# Side-chain swaps in a minibinder against a galectin

The target was a galectin from Lacertibaenia.

Target sequence: MAIVPDNFNIPFYRAIPQGLEPESWVLLEGIIPPQGKRFYVDFASRQVEEGNKPLRLTVSFEGPPSSPGWVTLNSFTDQQWGEGLTVMAPFRRGQEFRIQIIVTRMGYKILEKDISLCEFRHRLSPKSIRFLEIDGEVKLQNVAVSWEGNRAPRGRILPTLGMGRYAR

Starting minibinder sequence: MTPKEPFEVAAEIKKIYRERGIKDGAKIKLSSGRIATVRLITIGNRKAVKYEDKEKNKLIIFID

Predicted structure:
């Protein structure tokens, strides 16, 4: 099988024809520019700004250059943002990142470099999601999604994903 | 909540934790006058504080 060079241009769009369900996942890898202030990842139901967004994950930076980044999770329903959840995260400007978004029955499990950051409960059905959108101050290096691979069960995206793992 | 506010809240929560500790479910008054409920949680192997104020702003702040 030939490897086609991937172009992960921003803004990035990917169709999700049948929506998301428990065990669906998205893996994002990239670099945050040294002067980057924020970027977002949307699970959206329509390709228009007014459409519902069951999930927006925003990565942002504030404070001195050595300060941690922040992840804000929210939903957009009937043209209104819901209550946000903001989580301290180990993102650093100029550094590589690896974000995983894993759909569970209860919500979205968010990991960065295999470390769980938080869970965000479903406010809208993940089956209503039709598009993955990524935009802002980010350089994407890889976008992998569970619904496009022909990976066998042993081809898990990360051997150290640690889903459901109990800390000793 | 704005990006600056999470940074400032996190710094203050970390200071309180370091100096006095935090009891799960405690109510804390921040220097801004904002009153929040804080809970001790574990995410993976890390300790964190889950913060929620009366305006329903929610933060997760790692303290380890």
């Amino acid at each position: 099988m030939a490897i086609v060079p991937d172009n992960f241009n921003i803004p990035f769009y990917r169709a999700i024809p049948q929506g998301l369900e428990p065990e669906s996942w998205v893996l994002l890898e990239g670099i945050i520019p040294p002067q980057g202030k924020r970027f977002y990842v949307d699970f959206a139901s329509r390709q228009v700004e007014e459409g519902n967004k069951p999930l927006r994950l925003t990565v942002s930076f504030e404070g001195p250059p050595s300060s941690p980044g922040w992840v804000t999770l929210n939903s957009f329903t009937d043209q209104q943002w819901g209550e946000g959840l903001t989580v301290m995260a180990p993102f650093r400007r100029g550094q590589e990142f690896r974000i995983q978004i894993i759909v569970t029955r209860m919500g979205y499990k968010i990991l960065e470099k295999d470390i769980s950051l938080c869970e965000f409960r479903h406010r809208l059905s993940p089956k209503s999601i039709r598009f993955l959108e990524i935009d802002g101050e980010v350089k994407l290096q890889n976008v992998a999604v569970s619904w496009e691979g022909n990976r066998a069960p042993r081809g898990r995206i990360l051997p150290t994903l640690g889903m459901g793992r109990y800390a000793r | 909540m704005t990006p600056k506010e999470p940074f400032e809240v996190a710094a203050e929560i970390k200071k309180i934790y370091r100096e006095r500790g935090i009891k799960d479910g405690a109510k804390i008054k921040l220097s801004s006058g904002r009153i929040a409920t804080v809970r001790l949680i574990t995410i993976g192997n890390r300790k964190a504080v889950k913060y929620e104020d009366k305006e329903k702003n929610k933060l997760i702040i790692f303290i380890d």

However plausible, all structures and binding effects reported here were computed, not measured.

## 1. G44I/K58V

Binder G44 lay in a loop without steady target contact. K58, on binder strand 4, formed a salt bridge with target E83 and a backbone hydrogen bond with target T86. The mutant was predicted to perform far worse than the starting design, which remained the running best.

It could not be placed reliably on the target. Losing the salt bridge or glycine's loop flexibility may have been responsible, but the swaps were not separated.

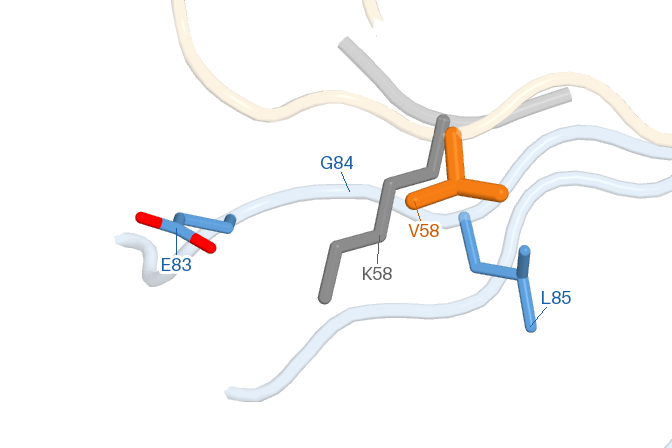
K58V beside target E83, G84 and L85, with the old side chain gray, the new one orange and target residues blue. Dashes in these pictures mark polar contacts in a single prediction; the text counts only contacts that most of the models share.

## 2. K4S/I60N

Binder K4, in helix 1, only grazed target E62. I60, on binder strand 4, rested against target L85 and V87 and formed backbone hydrogen bonds with target T86 and M88. Judged against the running best, K4S/I60N conferred greatly diminished predicted binding and was dropped.

No dependable binding mode emerged. I60N was the likelier cause, since a polar amide is a poor match for leucine and valine neighbours.

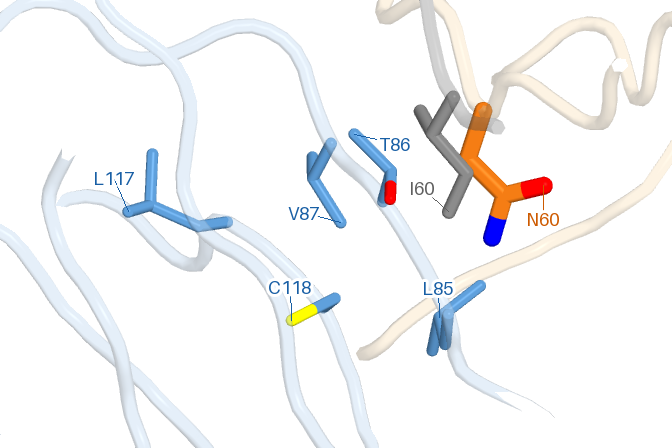
I60N with target L85, T86, V87, L117 and C118.

## 3. L59S

Binder L59, on strand 4, lay against target T86. With L59S, the binder was expected to grip the target about as tightly as the running best did, so leucine stayed.

S59 hydrogen-bonded to the backbone of target G84, and binder F62 gained contact with target C118. These additions may have offset the lost leucine packing.

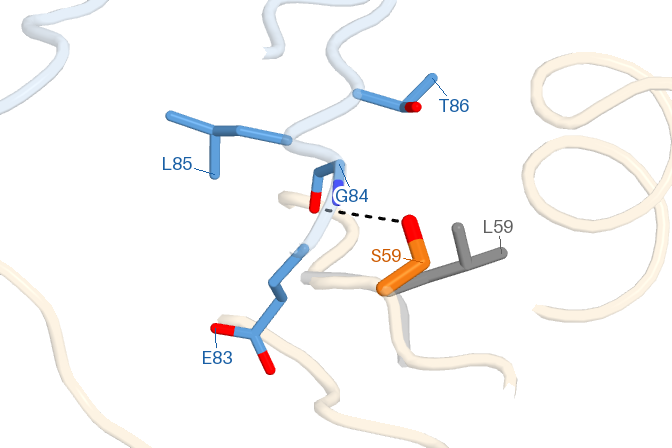
L59S near target E83, G84, L85 and T86, with the old binder laid onto the new pose.

## 4. N45Q/K56L

Binder N45, in a loop, had no lasting target contact, while K56, on strand 4, leaned against target E83. N45Q/K56L sharply weakened predicted binding and was discarded.

The modelled placement was uncertain. Removing a positive charge beside the acidic E83 was a plausible cost, although the loop swap may also have contributed.

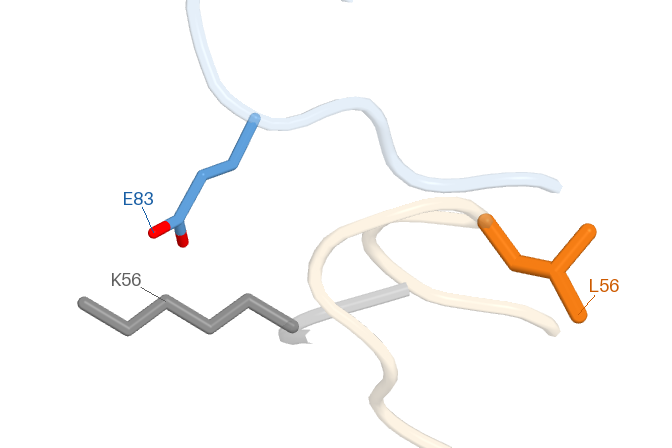
K56L beside target E83, with the mutant laid onto the earlier design's pose.

## 5. F62W

Binder F62, on strand 4, sat against target M88 and L117. Incorporating F62W was predicted to reduce affinity severely, and phenylalanine was retained.

No reliable complex was obtained. Both side chains are aromatic, so the likely problem was fitting the larger indole against this hydrophobic patch.

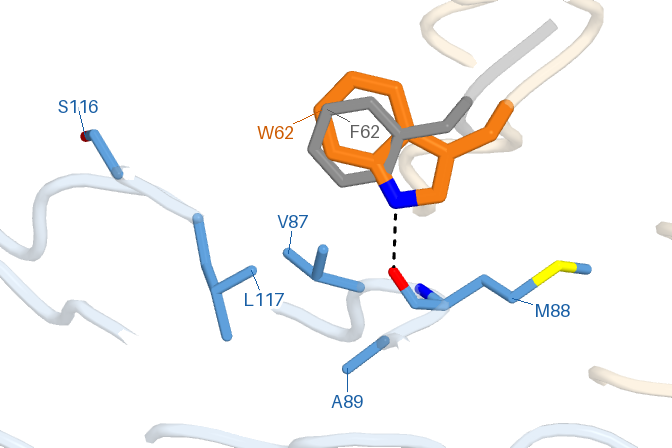
F62W with target V87, M88, A89, S116 and L117.

## 6. K56N

Binder K56, which contacted target E83 from strand 4, was swapped alone. Against the target, the K56N mutant was predicted to perform worse than the running best and was not kept.

Its contacts could not be assigned. Asparagine is polar but short and neutral, so this result and that of the K56L-containing mutant suggested that lysine's reach or charge mattered.

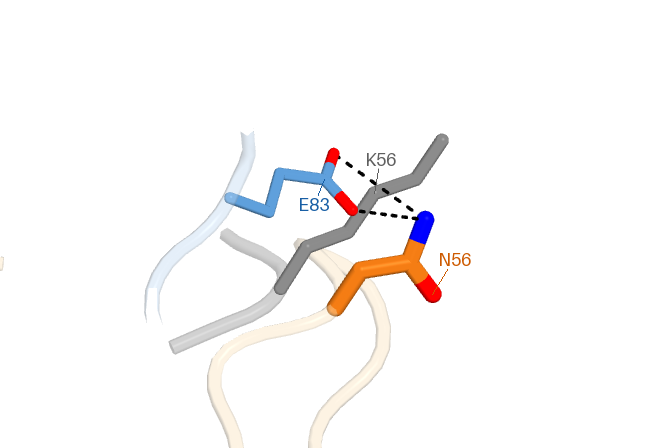
K56N beside target E83.

## 7. K58T

Binder K58 paired its charge with target E83 and its backbone with target T86. Relative to the running best, K58T conferred improved predicted binding, and the mutant became the new running best.

The pose shifted. T58 lost the salt bridge but kept the T86 bond, added a backbone hydrogen bond with target G84 and nestled against target L85. Binder N57 also bonded to the G84 backbone, and binder L59 reached target W70. Threonine favours extended strands, and the longer backbone pairing probably outweighed the lost charge in this setting.

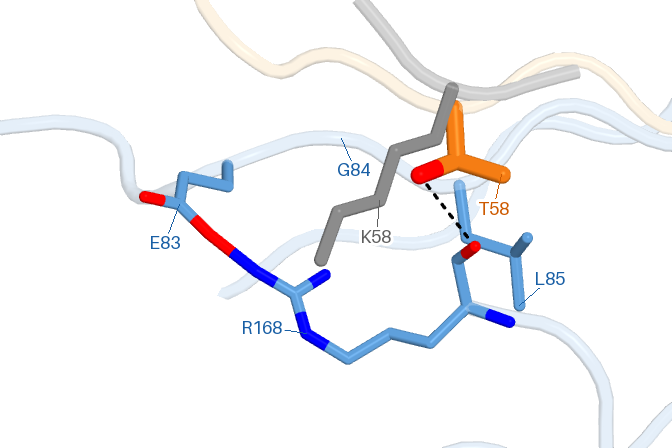
K58T with target E83, G84, L85 and R168.

## 8. P6A

Binder P6, in helix 1, lay against target W70 and T86. Once P6A was made, the binder was expected to hold the target far more loosely than the running best did, and the swap was rejected.

The mutant had no well-defined placement. Alanine's methyl group probably offered too little nonpolar surface to the tryptophan ring.

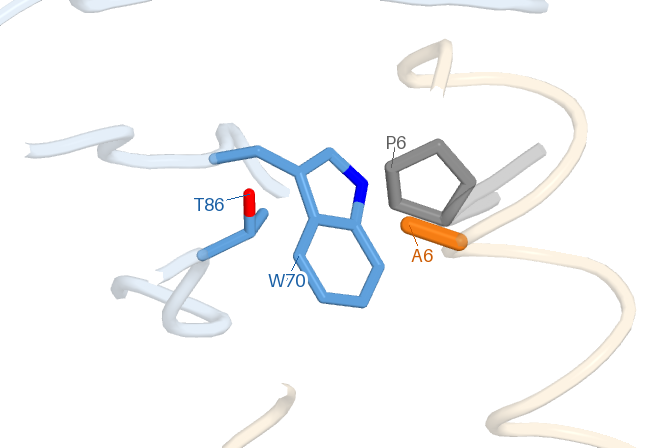
P6A with target W70 and T86.

## 9. K50D/L59K

Binder K50, on strand 3, contacted target R168, and binder L59 touched target W70 and T86. K50D/L59K greatly weakened computed binding, leaving the running best unchanged.

No trustworthy pose showed whether the aspartate could pair with R168. Position 59 had earlier tolerated a small, neutral serine, so a long, charged lysine may have been harder to accommodate, but neither swap was isolated.

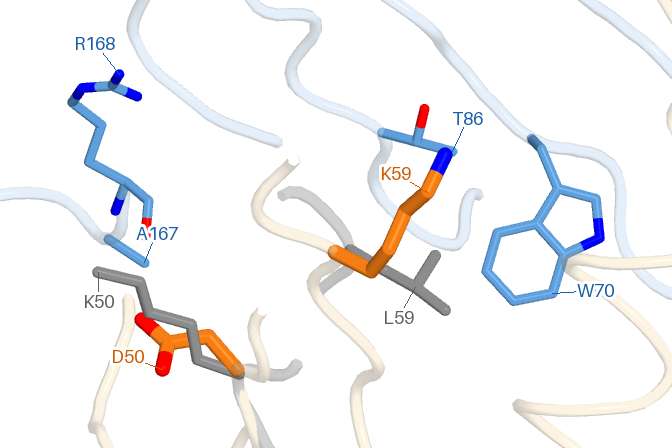
L59K and K50D near target W70, T86, A167 and R168, with the mutant laid onto the earlier design's pose.

## 10. P6L/K50W

Binder P6 met target W70 and T86, while binder K50 met target R168 at the target's C-terminus. Incorporating P6L/K50W was predicted to reduce affinity greatly, and neither swap was kept.

The binding geometry was unresolved. Leucine may have fitted poorly in proline's place, or position 50 may have needed its lysine, which the preceding mutant also lacked.

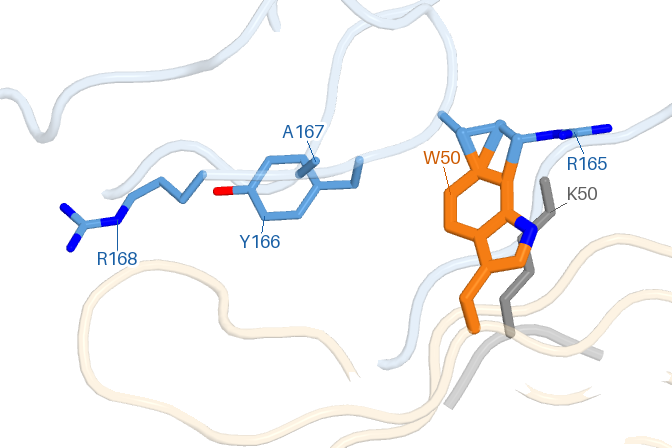
K50W with target R165, Y166, A167 and R168.

## 11. P3V/F7N

In binder helix 1, P3 brushed target R38 and E62, and F7 lay across target loop residues E62, G63 and P64. The P3V/F7N mutant was predicted to perform far better than the running best and replaced it, carrying K58T along.

N7 hydrogen-bonded to target W70 and the backbone of target E62, whereas V3 made no steady contact. Binder M1 gained hydrogen bonds through its backbone to target N74, G82 and G84, and binder P6 left target T86. A small amide may have suited this site by satisfying polar groups that a phenyl ring could only cover. Removing P3 may also have freed the N-terminus, so the gain could not be assigned to either swap.

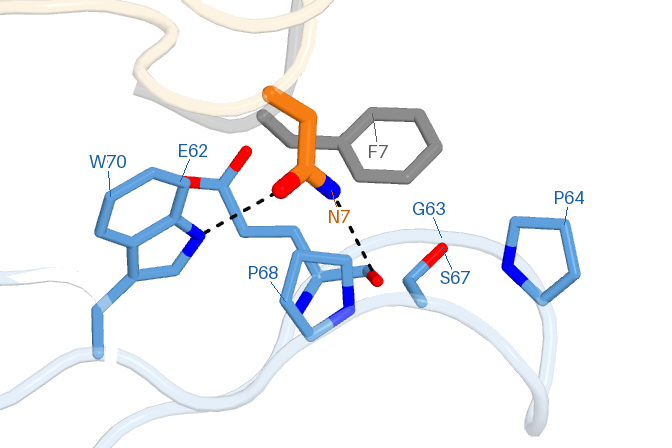
F7N with target E62, G63, P64, S67, P68 and W70.

## 12. P6I/T58K

Binder P6 now touched target E62 and W70. Binder T58 paired with the backbone of target G84 and T86 and contacted target L85. Judged against the running best, P6I/T58K conferred much stronger predicted binding, and both swaps were carried forward.

The pose shifted again. I6 lay against W70, and the restored K58 regained its salt bridge with target E83 while keeping the T86 bond. Binder V3, I43 and I61 gained contacts with target E62, L117 and W70, respectively, and the hydrogen bonds of binder M1 disappeared. Better nonpolar coverage of W70 was one plausible reason. Because an earlier beneficial swap was reversed here, the preference at position 58 may have depended on the helix sequence and the pose.

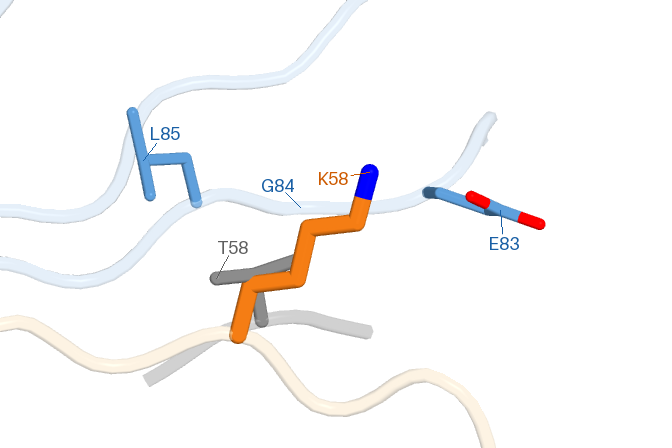
T58K with target E83, G84 and L85.

## 13. K4R/I6Y

In binder helix 1, K4 made only glancing contact with target E62, and I6 rested on target W70. With K4R/I6Y, the binder was expected to grip far more loosely than the running best, which was retained.

No credible bound arrangement was found. K4R preserved the charge at a peripheral site, making crowding of W70 by the bulky tyrosine the likelier explanation.

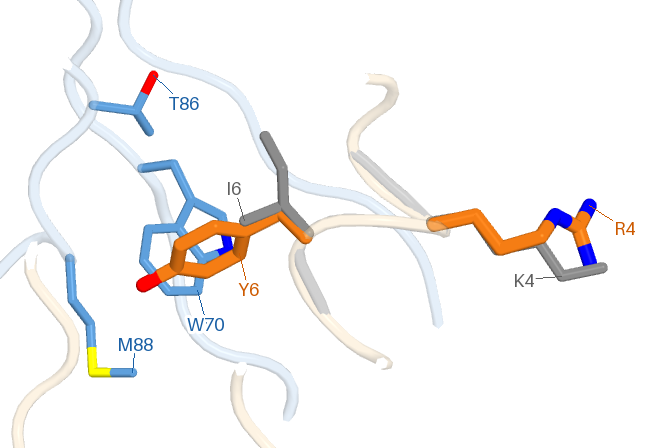
I6Y and K4R with target W70, T86 and M88, with the mutant laid onto the earlier design's pose.

## 14. N7M/F62A

Binder N7 hydrogen-bonded to target W70 and the target E62 backbone, and binder F62 contacted target M88 and P90. N7M/F62A substantially weakened predicted binding and was dropped.

The new contacts could not be determined. Methionine cannot reproduce the amide's hydrogen bonds, and alanine lacks the ring's nonpolar surface, so either swap could have caused the loss.

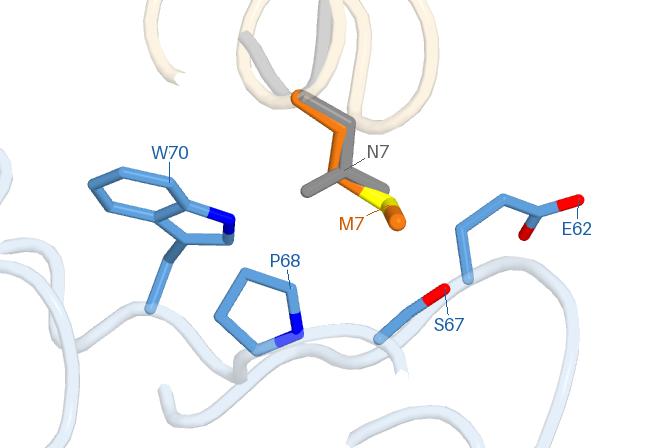
N7M near target E62, S67, P68 and W70, with the mutant laid onto the earlier design's pose.

## 15. N7Q/R46F

Binder N7 bridged target E62 and W70, while R46, on binder strand 3, scarcely reached target P90. Incorporating N7Q/R46F was predicted to lower affinity steeply, and the running best stood.

Q7 kept the bond to the E62 backbone and lay against E62 and W70, but no longer hydrogen-bonded to W70. F46 only skimmed target I115. Binder I6 gained target T86, while binder I61 lost W70 and binder F62 lost P90. Glutamine's extra methylene may have misaligned the amide, although R46F could have shared responsibility.

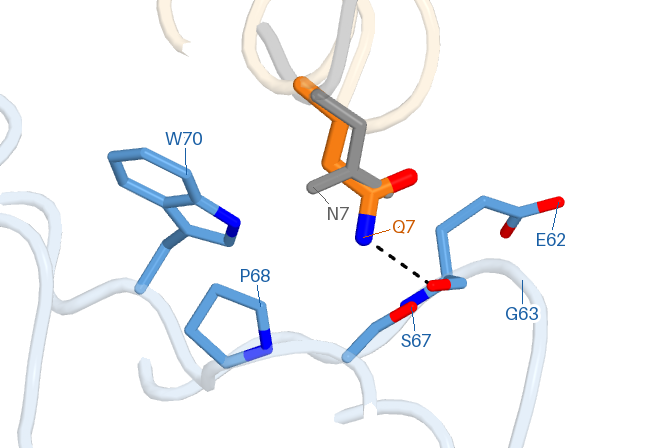
N7Q with target E62, G63, S67, P68 and W70.

## 16. V3E/F62V

Binder V3 sat against target F61 and E62, and binder F62 against target M88 and P90. The V3E/F62V mutant was predicted to perform far worse than the running best and was set aside.

It adopted a different pose, in which E3 had no steady contact and V62 met target W25. Repulsion from target E62, loss of the aromatic ring, or both may have dislodged the binder.

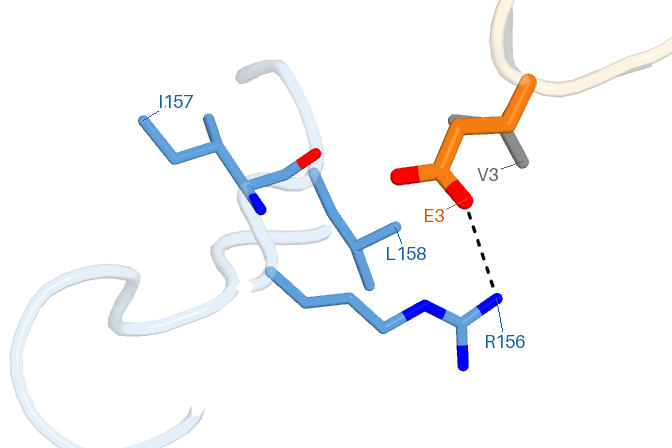
V3E with target R156, I157 and L158, with the old binder laid onto the new pose.

## 17. V3S/A10F

In binder helix 1, V3 contacted target F61 and E62, and A10 contacted target W70. Compared with the running best, V3S/A10F conferred much poorer predicted binding and was not adopted.

S3 touched target E62 and W70, and F10 touched target W70 and M88. Binder I6, I43 and F62 gained target T86, S116 and L117, respectively. However, W70 lost its hydrogen bond with binder N7 and its contact with binder I61, and binder F62 left target P90. The large ring at position 10 may have disturbed the fit around W70, at a cost the added contacts did not repay. An effect of V3S was not excluded.

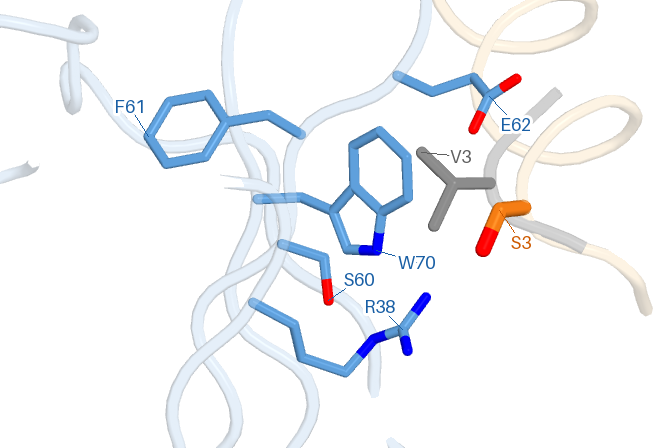
V3S with target R38, S60, F61, E62 and W70.

## 18. V3K/K58V

Binder V3 lay on target F61 and E62, while binder K58 bonded with target E83 and the target T86 backbone. Once V3K/K58V was made, the modelled grip was far looser than that of the running best, and both swaps were discarded.

The binder's position was indeterminate, giving no evidence that K3 paired with target E62. As in the first mutant, valine removed the charge facing E83, a plausible but unisolated cause.

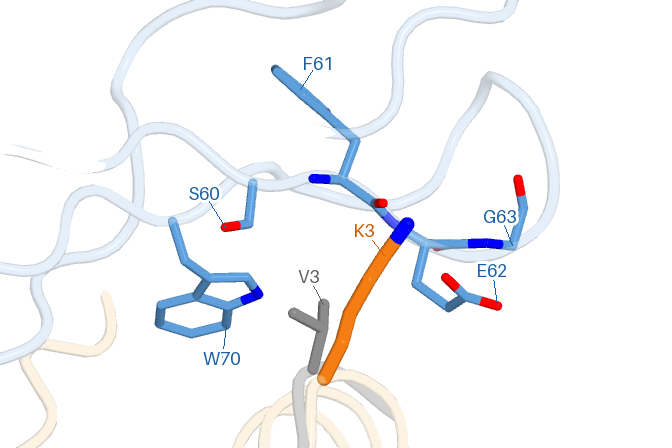
V3K near target S60, F61, E62, G63 and W70, with the mutant laid onto the earlier design's pose.

## 19. K58I

Binder K58, the salt-bridge partner of target E83 and backbone partner of target T86, was swapped alone. K58I greatly weakened predicted binding, and lysine was kept.

I58 preserved the T86 bond and touched target L85, but the salt bridge was gone. Binder N7 lost its bond to the target E62 backbone, and binder I43 and I61 lost target L117 and W70, respectively. Threonine had also given up the charge but had gained backbone pairing with target G84. Isoleucine lacked that compensation, which may explain why contacts loosened across the interface.

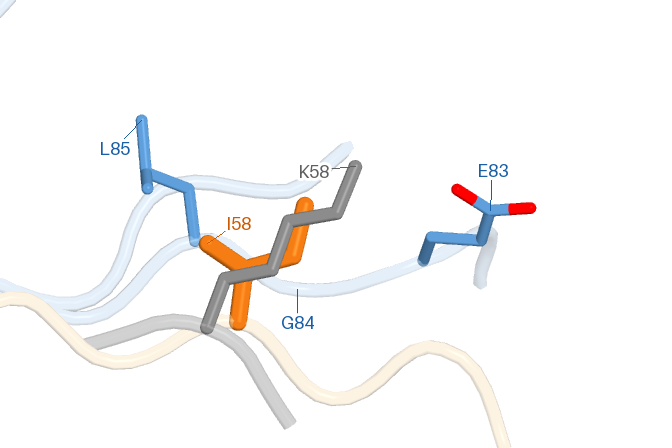
K58I with target E83, G84 and L85.

## Overall best design and target preferences

The best design was mutant 12, which was predicted to bind far better than the start. It carried P3V/P6I/F7N, with position 58 returned to lysine.

Final sequence: MTVKEINEVAAEIKKIYRERGIKDGAKIKLSSGRIATVRLITIGNRKAVKYEDKEKNKLIIFID

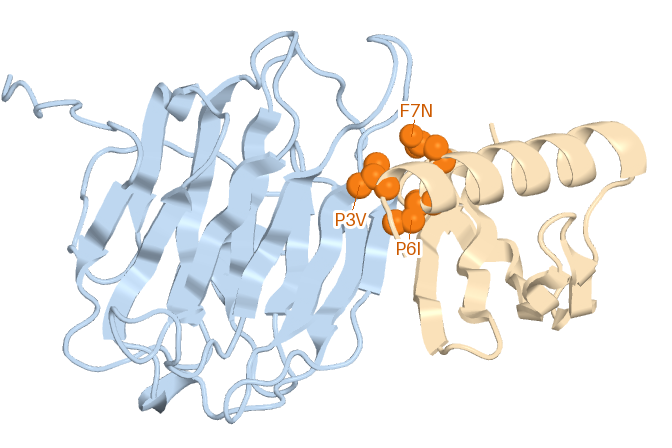
The whole final complex, with the target pale blue, the binder pale orange and side chains that differ from the start as orange spheres.

The predictions favoured a binder whose strand 4 paired with the backbone of target T86 and M88. Along that strand, they favoured a hydrophobic I60 against target L85 and V87, a phenylalanine-sized ring at 62 against target M88 and P90, and lysines at 56 and 58 facing target E83. Threonine at 58 helped with the original helix, where it extended the backbone pairing, and position 59 tolerated serine in the starting design. Binder I43 added nonpolar contact with target L117.

The other favoured feature was a close fit around target W70, provided by binder I6, a small A10 and I61. Beside them, the short amide of binder N7 linked W70 to the target E62 backbone, and binder V3 covered target F61 and E62.

Single swaps argued against alanine at binder position 6, asparagine at 56, isoleucine at 58 and tryptophan at 62. Paired swaps argued, less conclusively, against charge at 3 or 59, aromatic bulk at 6 or 10, longer side chains at 7, a polar residue at 60 and small residues at 62.